User: What surface does this minibinder cover on its target, the bacterial small ribosomal subunit protein bS16?

Target: MVVLRMKRMGRIRRPFYRISAMDKRSPRDGRVIEALGWFDPITTDPEKTINLKAGRIHYWLSVGAQPSETVAALFKKNGIDPKPGPHHAELVDSDKPVSMESAAE

Starting binder: DSPEYKKLINEKGLTAGEMVYFMLKDGDPEAARMLTRDAIEQFSKHIDELIRKLKAEIKEKEKEKSEKAEYYKVFLKLALKELAEYRKENQ

Structure prediction before any mutation:
Amino acid sequence: MVVLRMKRMGRIRRPFYRISAMDKRSPRDGRVIEALGWFDPITTDPEKTINLKAGRIHYWLSVGAQPSETVAALFKKNGIDPKPGPHHAELVDSDKPVSMESAAE
Amino acid sequence: DSPEYKKLINEKGLTAGEMVYFMLKDGDPEAARMLTRDAIEQFSKHIDELIRKLKAEIKEKEKEKSEKAEYYKVFLKLALKELAEYRKENQ
């Protein structure tokens, strides 16, 4: 079973969060199957706020991957239906990263 | 100190609060604490104003019966705890 998790990256000056597909049985810092994007909730630089690989996210949701509560909330806020299911299959080729401008509408 | 900057900082504080709430729901209180602390450190010059804004948003969301009232209440409690610790460390 694949889950979509958010993982805090190491603290350098401004830590950020990586969204990843992972095996449900893996530890939280276990092997990543696929990196799906990143998010920095406190940066003031709009170009460094969020980057989501929408097509890859839709793929994993289409095959039943379960997002964590935190990842689901992030997806919903950024225009991605967090409910897994085959309705995502038609969106798998949408590789354009989700931006803050798009999410605002 | 511009009005645009203050508006941006307030928006980032509310976003951080929503994320903190959901990190707690995922059973990751350490991630929630660390994000809260990162926000305090990042916005330390304006932290008292951010706390006042957060309190005002809670009252507004309670009047609207919005689920976001709970998100911000949980964040406020953690933020006040972490702010007290931050201030002790930086005496």

Advisor: Mainly through helices 1 and 2, it covers the target's strand residues R8, Y17 and F39, the loop from P41 to T44, and S68 with the following helix out to K77. All structures and rankings here are computer predictions, not measurements.

User: The first step pairs M23L with E41I. Binder M23, in helix 1, packs on target Y17 and makes a backbone hydrogen bond to T70; E41, in helix 2, has no steady contact. What happens?

Advisor: The pair ranks worse, so the starting design remains the current lead. Neither new residue holds a contact, though binder Y5 and T15 gain some. Branched leucine may lack methionine's reach, but the substitutions are not tested separately.

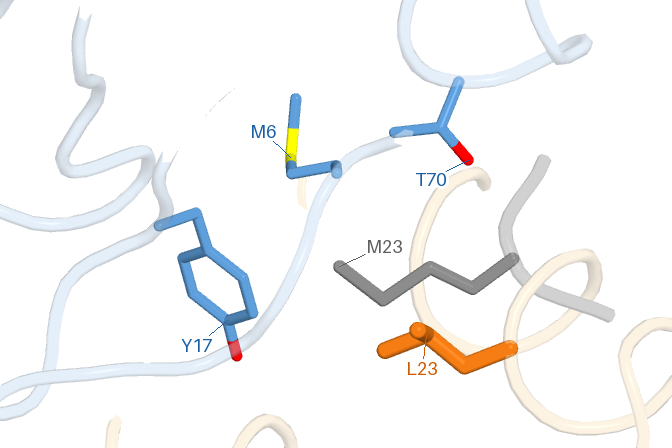
M23L near target M6, Y17 and T70, with the old side chain gray, the new one orange and target residues blue. The close-ups each come from a single predicted structure, whose polar contacts are dashed; the text goes by what most predictions agree on, which may be fewer bonds.

User: What about D28E with F43A? The binder's loop residue D28 forms a salt bridge with target R28, and F43, in helix 2, packs on target I42 and T44.

Advisor: This ranks worse. The pose shifts, E28 pairs with target R5 instead, and A43 loses its contacts. Binder K12 and L35 also lose contacts with the target loop, while G13 and L14 engage the target helix. Removing the ring may loosen the loop side.

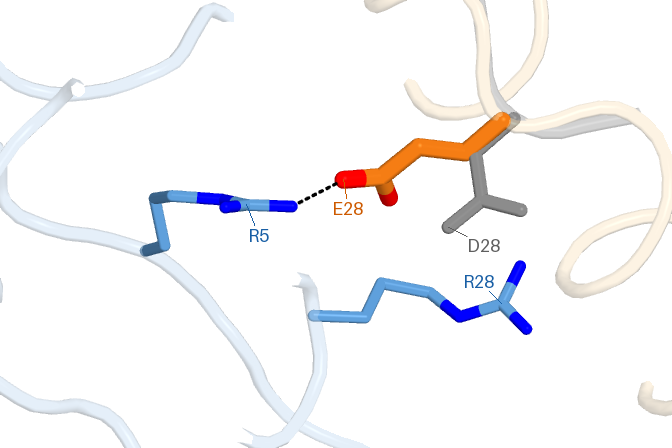
D28E with target R5 and R28.

User: Binder M34, in helix 2, lies against target R8. How does M34Y fare?

Advisor: Far worse in the ranking, with no reliable placement for the binder. A rigid ring may fit beside the arginine less easily than flexible methionine.

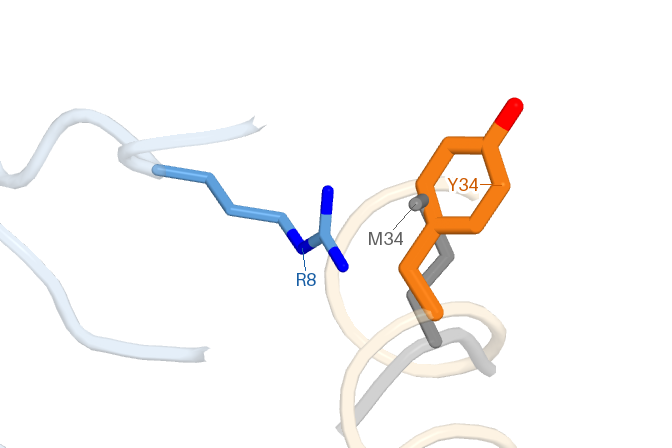
M34Y beside target R8.

User: Next come Y5K and M19Y in helix 1. Binder Y5 grazes target T44, and M19 packs on F39.

Advisor: Together they rank better and become the current lead. K5 has no steady contact, but Y19 keeps target F39 and adds A73, L74 and K77, although binder K12 loses its hydrogen bond to T49. The ring probably fills this largely nonpolar patch more fully, though Y5K may also contribute.

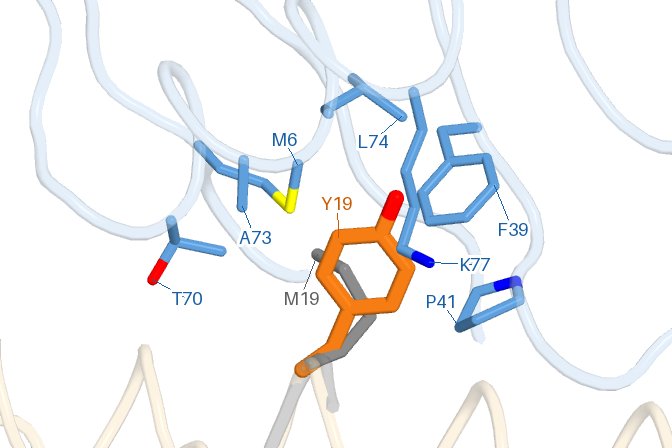
M19Y among target residues including F39, A73, L74 and K77.

User: And F22R with E41R? Binder F22, in helix 1, packs on target E69, T70 and A73, with a backbone hydrogen bond to T70. E41 now forms a salt bridge with target R13.

Advisor: That variant ranks worse. R22 keeps T70 and A73 but loses E69, R41 only brushes target I12, and binder Y19 trades A73 for T70. Losing either the ring or the salt bridge could account for it.

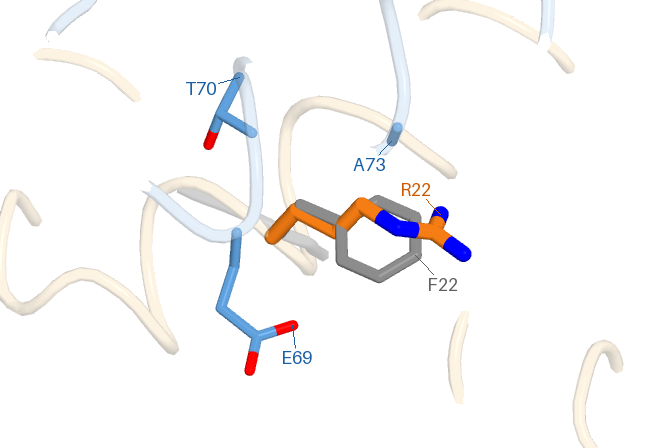
F22R against target E69, T70 and A73.

User: Binder K12, in helix 1, hydrogen-bonds to the backbone of target T43. What does K12Y do?

Advisor: It ranks far worse, and the prediction cannot settle on a pose. Lysine's slender, flexible chain likely delivers a donor to the loop backbone in a way a ring cannot.

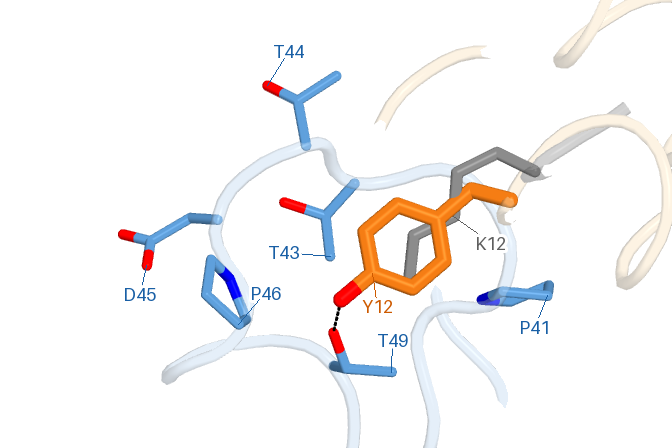
K12Y by the target loop, including T43, T44 and T49.

User: How about E18V with A31K? Binder E18, in helix 1, has a salt bridge to target K77; A31, in helix 2, has no steady partner.

Advisor: They rank far worse, leaving the docking uncertain. Valine cannot form the salt bridge, and lysine adds positive charge near a basic surface, so either could be responsible.

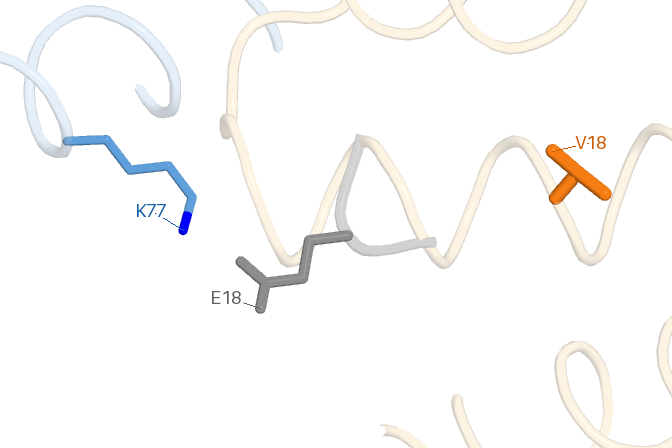
E18V near target K77, with the variant laid onto the earlier design's pose.

User: Binder A16, in helix 1, makes only glancing contact with target I42. What comes of A16P?

Advisor: A far worse ranking, without a dependable pose. Proline lacks the backbone hydrogen a helix needs, so it probably distorts this contact-rich helix.

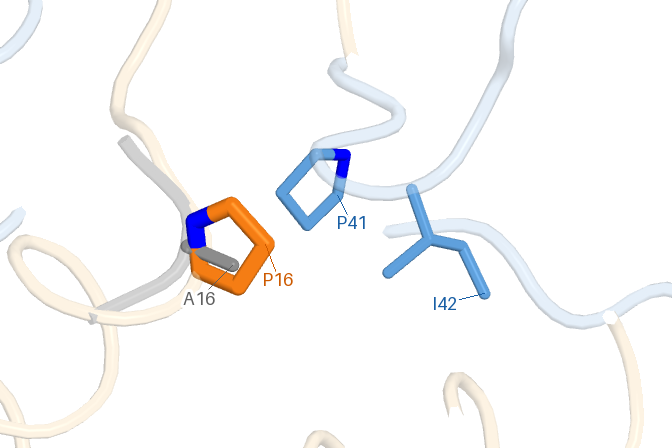
A16P near target P41 and I42.

User: Suppose K12Y is combined with F22Y. Binder K12 bonds to target T43, and F22 rests on E69, T70 and A73.

Advisor: The combination ranks far worse and has no trustworthy pose. K12Y does that alone, so this says little about tyrosine at 22.

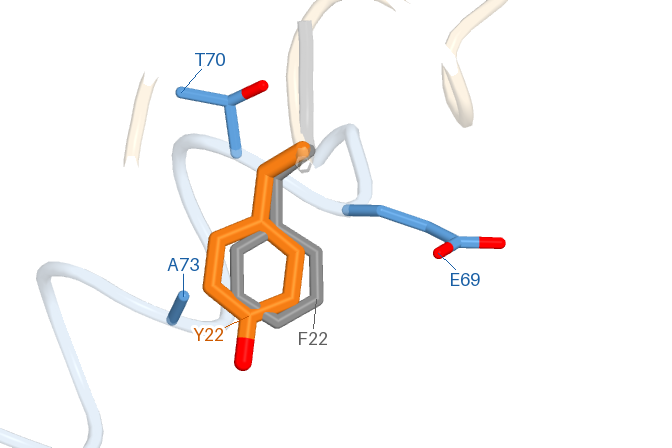
F22Y with target E69, T70 and A73.

User: In the current lead, binder F43 packs on target I42. How does F43L compare?

Advisor: It ranks worse. L43 makes no steady contact, although binder L35 picks up I42 and D28 packs on target R28. Leucine is still nonpolar, but seems too short to replace the ring.

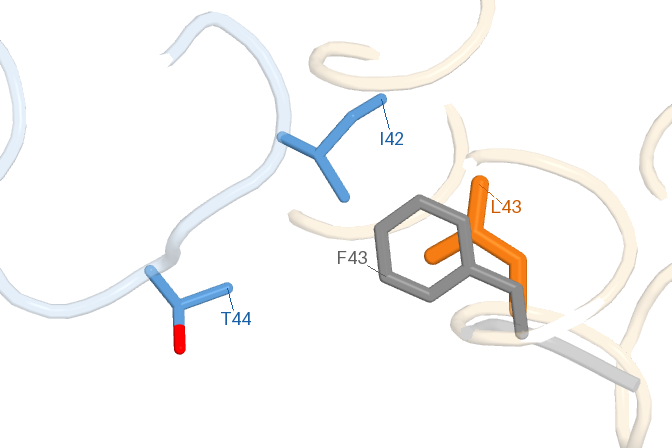
F43L near target I42 and T44.

User: What of D26H, in helix 1? Binder D26 packs on target S68 and E69, and hydrogen-bonds to S68, T70 and the backbone of E69 and T70.

Advisor: The ranking is far worse, and the binder's position becomes unclear. Aspartate appears to cap the start of the target helix, accepting bonds from exposed backbone amides. Bulkier, mostly neutral histidine would struggle to copy that.

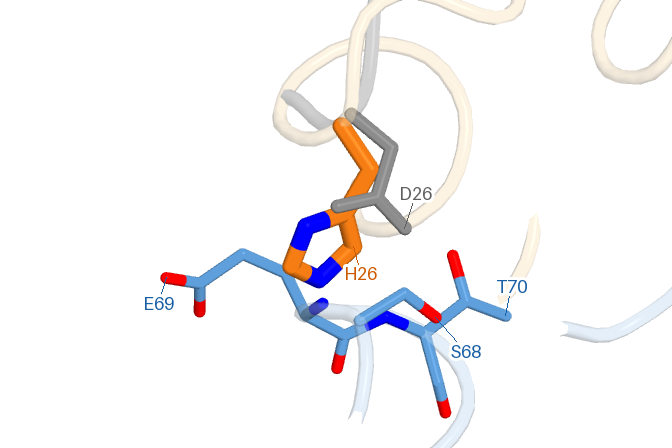
D26H at target S68, E69 and T70, with the variant laid onto the earlier design's pose.

User: Another step joins K12F and A39L. Binder K12 bonds to the target's T43 backbone, while A39, in helix 2, just skims I42.

Advisor: This ranks far worse, with no convincing pose. Phenylalanine cannot make lysine's hydrogen bond, which fits the tyrosine result, but crowding by L39 is also possible.

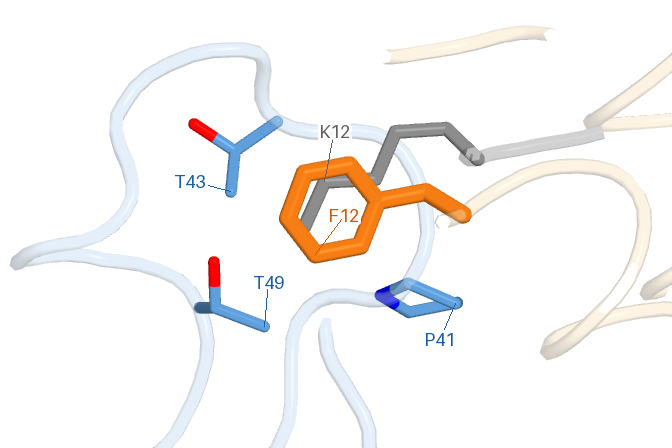
K12F near target P41, T43 and T49.

User: Binder D28 has no steady target contact in the current lead. What is the effect of D28G?

Advisor: It ranks far worse and leaves the pose unresolved. The contacts do not explain this; glycine may loosen the loop joining the binder's two interface helices.

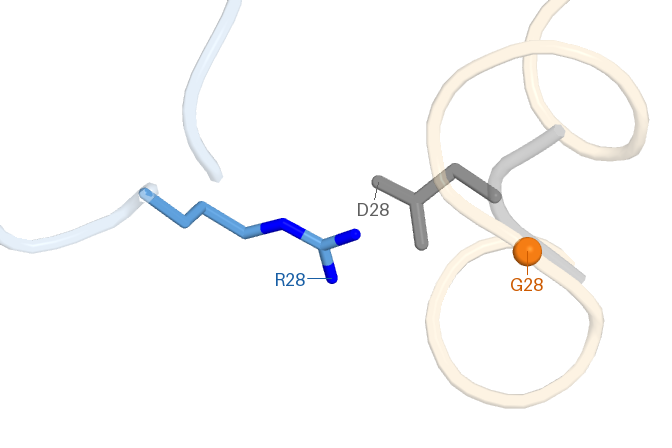
D28G near target R28, with the variant laid onto the earlier design's pose.

User: Binder G13, in helix 1, also lacks a steady contact. And G13F?

Advisor: G13F ranks better and joins the current lead. F13 has no steady target contact either, so the interface offers no explanation. Replacing glycine might stabilize the binder's own fold.

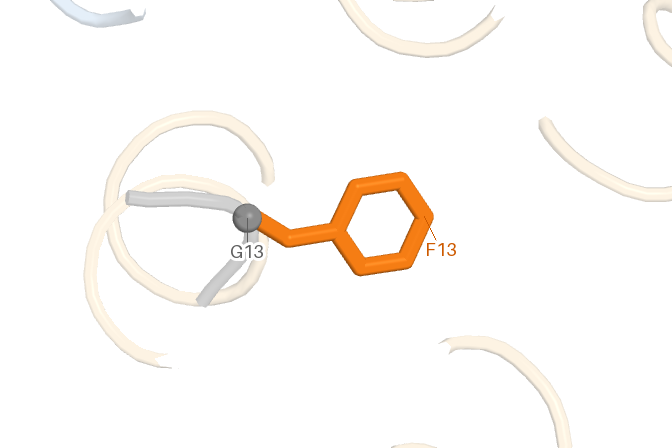
G13F, with no target residue close enough to be drawn.

User: What follows from M34W with F43E? Binder M34 packs on target R8, and F43 on I42.

Advisor: These rank far worse. W34 still packs on R8, so a ring can reach that partner, while E43 loses I42. A charge is probably a poor match for isoleucine, though tryptophan may share the blame.

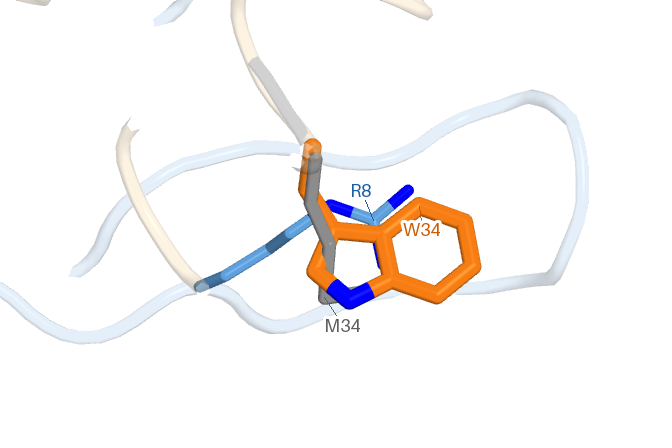
M34W against target R8.

User: Binder A31 now lightly touches target Y17. How does A31Q do?

Advisor: It ranks better and is carried into the current lead. Q31 hydrogen-bonds to the backbone of target M6 and R8 and packs on K7, R8 and Y17. Its neutral amide can both donate and accept hydrogen bonds, which likely suits the exposed strand edge.

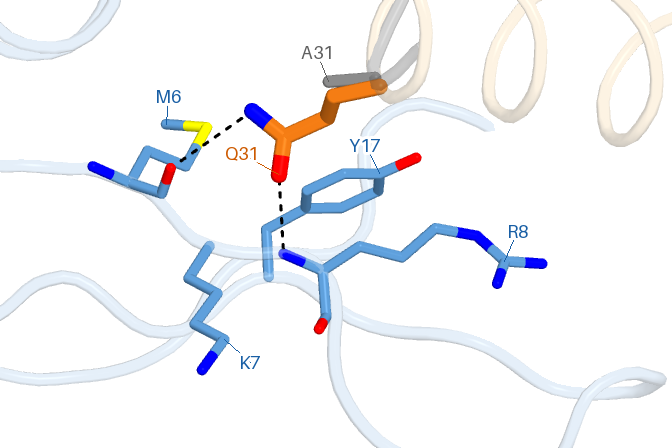
A31Q with target M6, K7, R8 and Y17.

User: Consider E18W with F43I. Binder E18 forms its salt bridge with target K77, and F43 leans on I42.

Advisor: The pair ranks far worse. W18 packs on target A73 and K77, but the salt bridge is gone and binder Y19 loses K77. I43 has no steady contact, though binder L35 reaches I42. The new packing apparently cannot offset these losses.

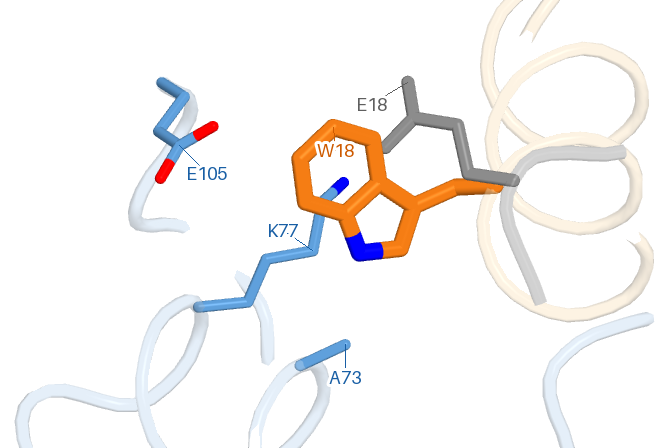
E18W near target A73, K77 and E105.

User: Which design is best overall, and what does this target want?

Advisor: The best carries Y5K, G13F, M19Y and A31Q. It ranks far better than the start, with a confidently predicted interface.

Final binder: DSPEKKKLINEKFLTAGEYVYFMLKDGDPEQARMLTRDAIEQFSKHIDELIRKLKAEIKEKEKEKSEKAEYYKVFLKLALKELAEYRKENQ

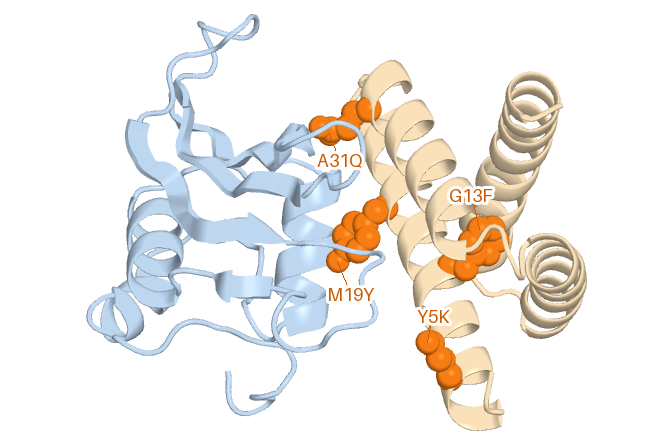
The whole final complex, with the target pale blue, the binder pale orange and side chains that differ from the start as orange spheres.

The predictions favor aromatic binder residues at 19, against target F39, A73, L74 and K77; at 22, on the target helix; and at 43, on I42. Methionines at 23 and 34 supply flexible packing on target Y17 and R8. The favored polar anchors are binder K12 for the T43 backbone, D26 for the helix start and Q31 for the strand edge, with E18 opposite target K77. Binder L35 and D38 also hold steady contacts but go untested, and the support for 18, 19, 22 and 23 comes only from paired substitutions.

Within the binder, the predictions favor phenylalanine over glycine at 13. They argue against rings at 12, histidine at 26, tyrosine at 34, smaller side chains at 43, proline at 16 and glycine at 28.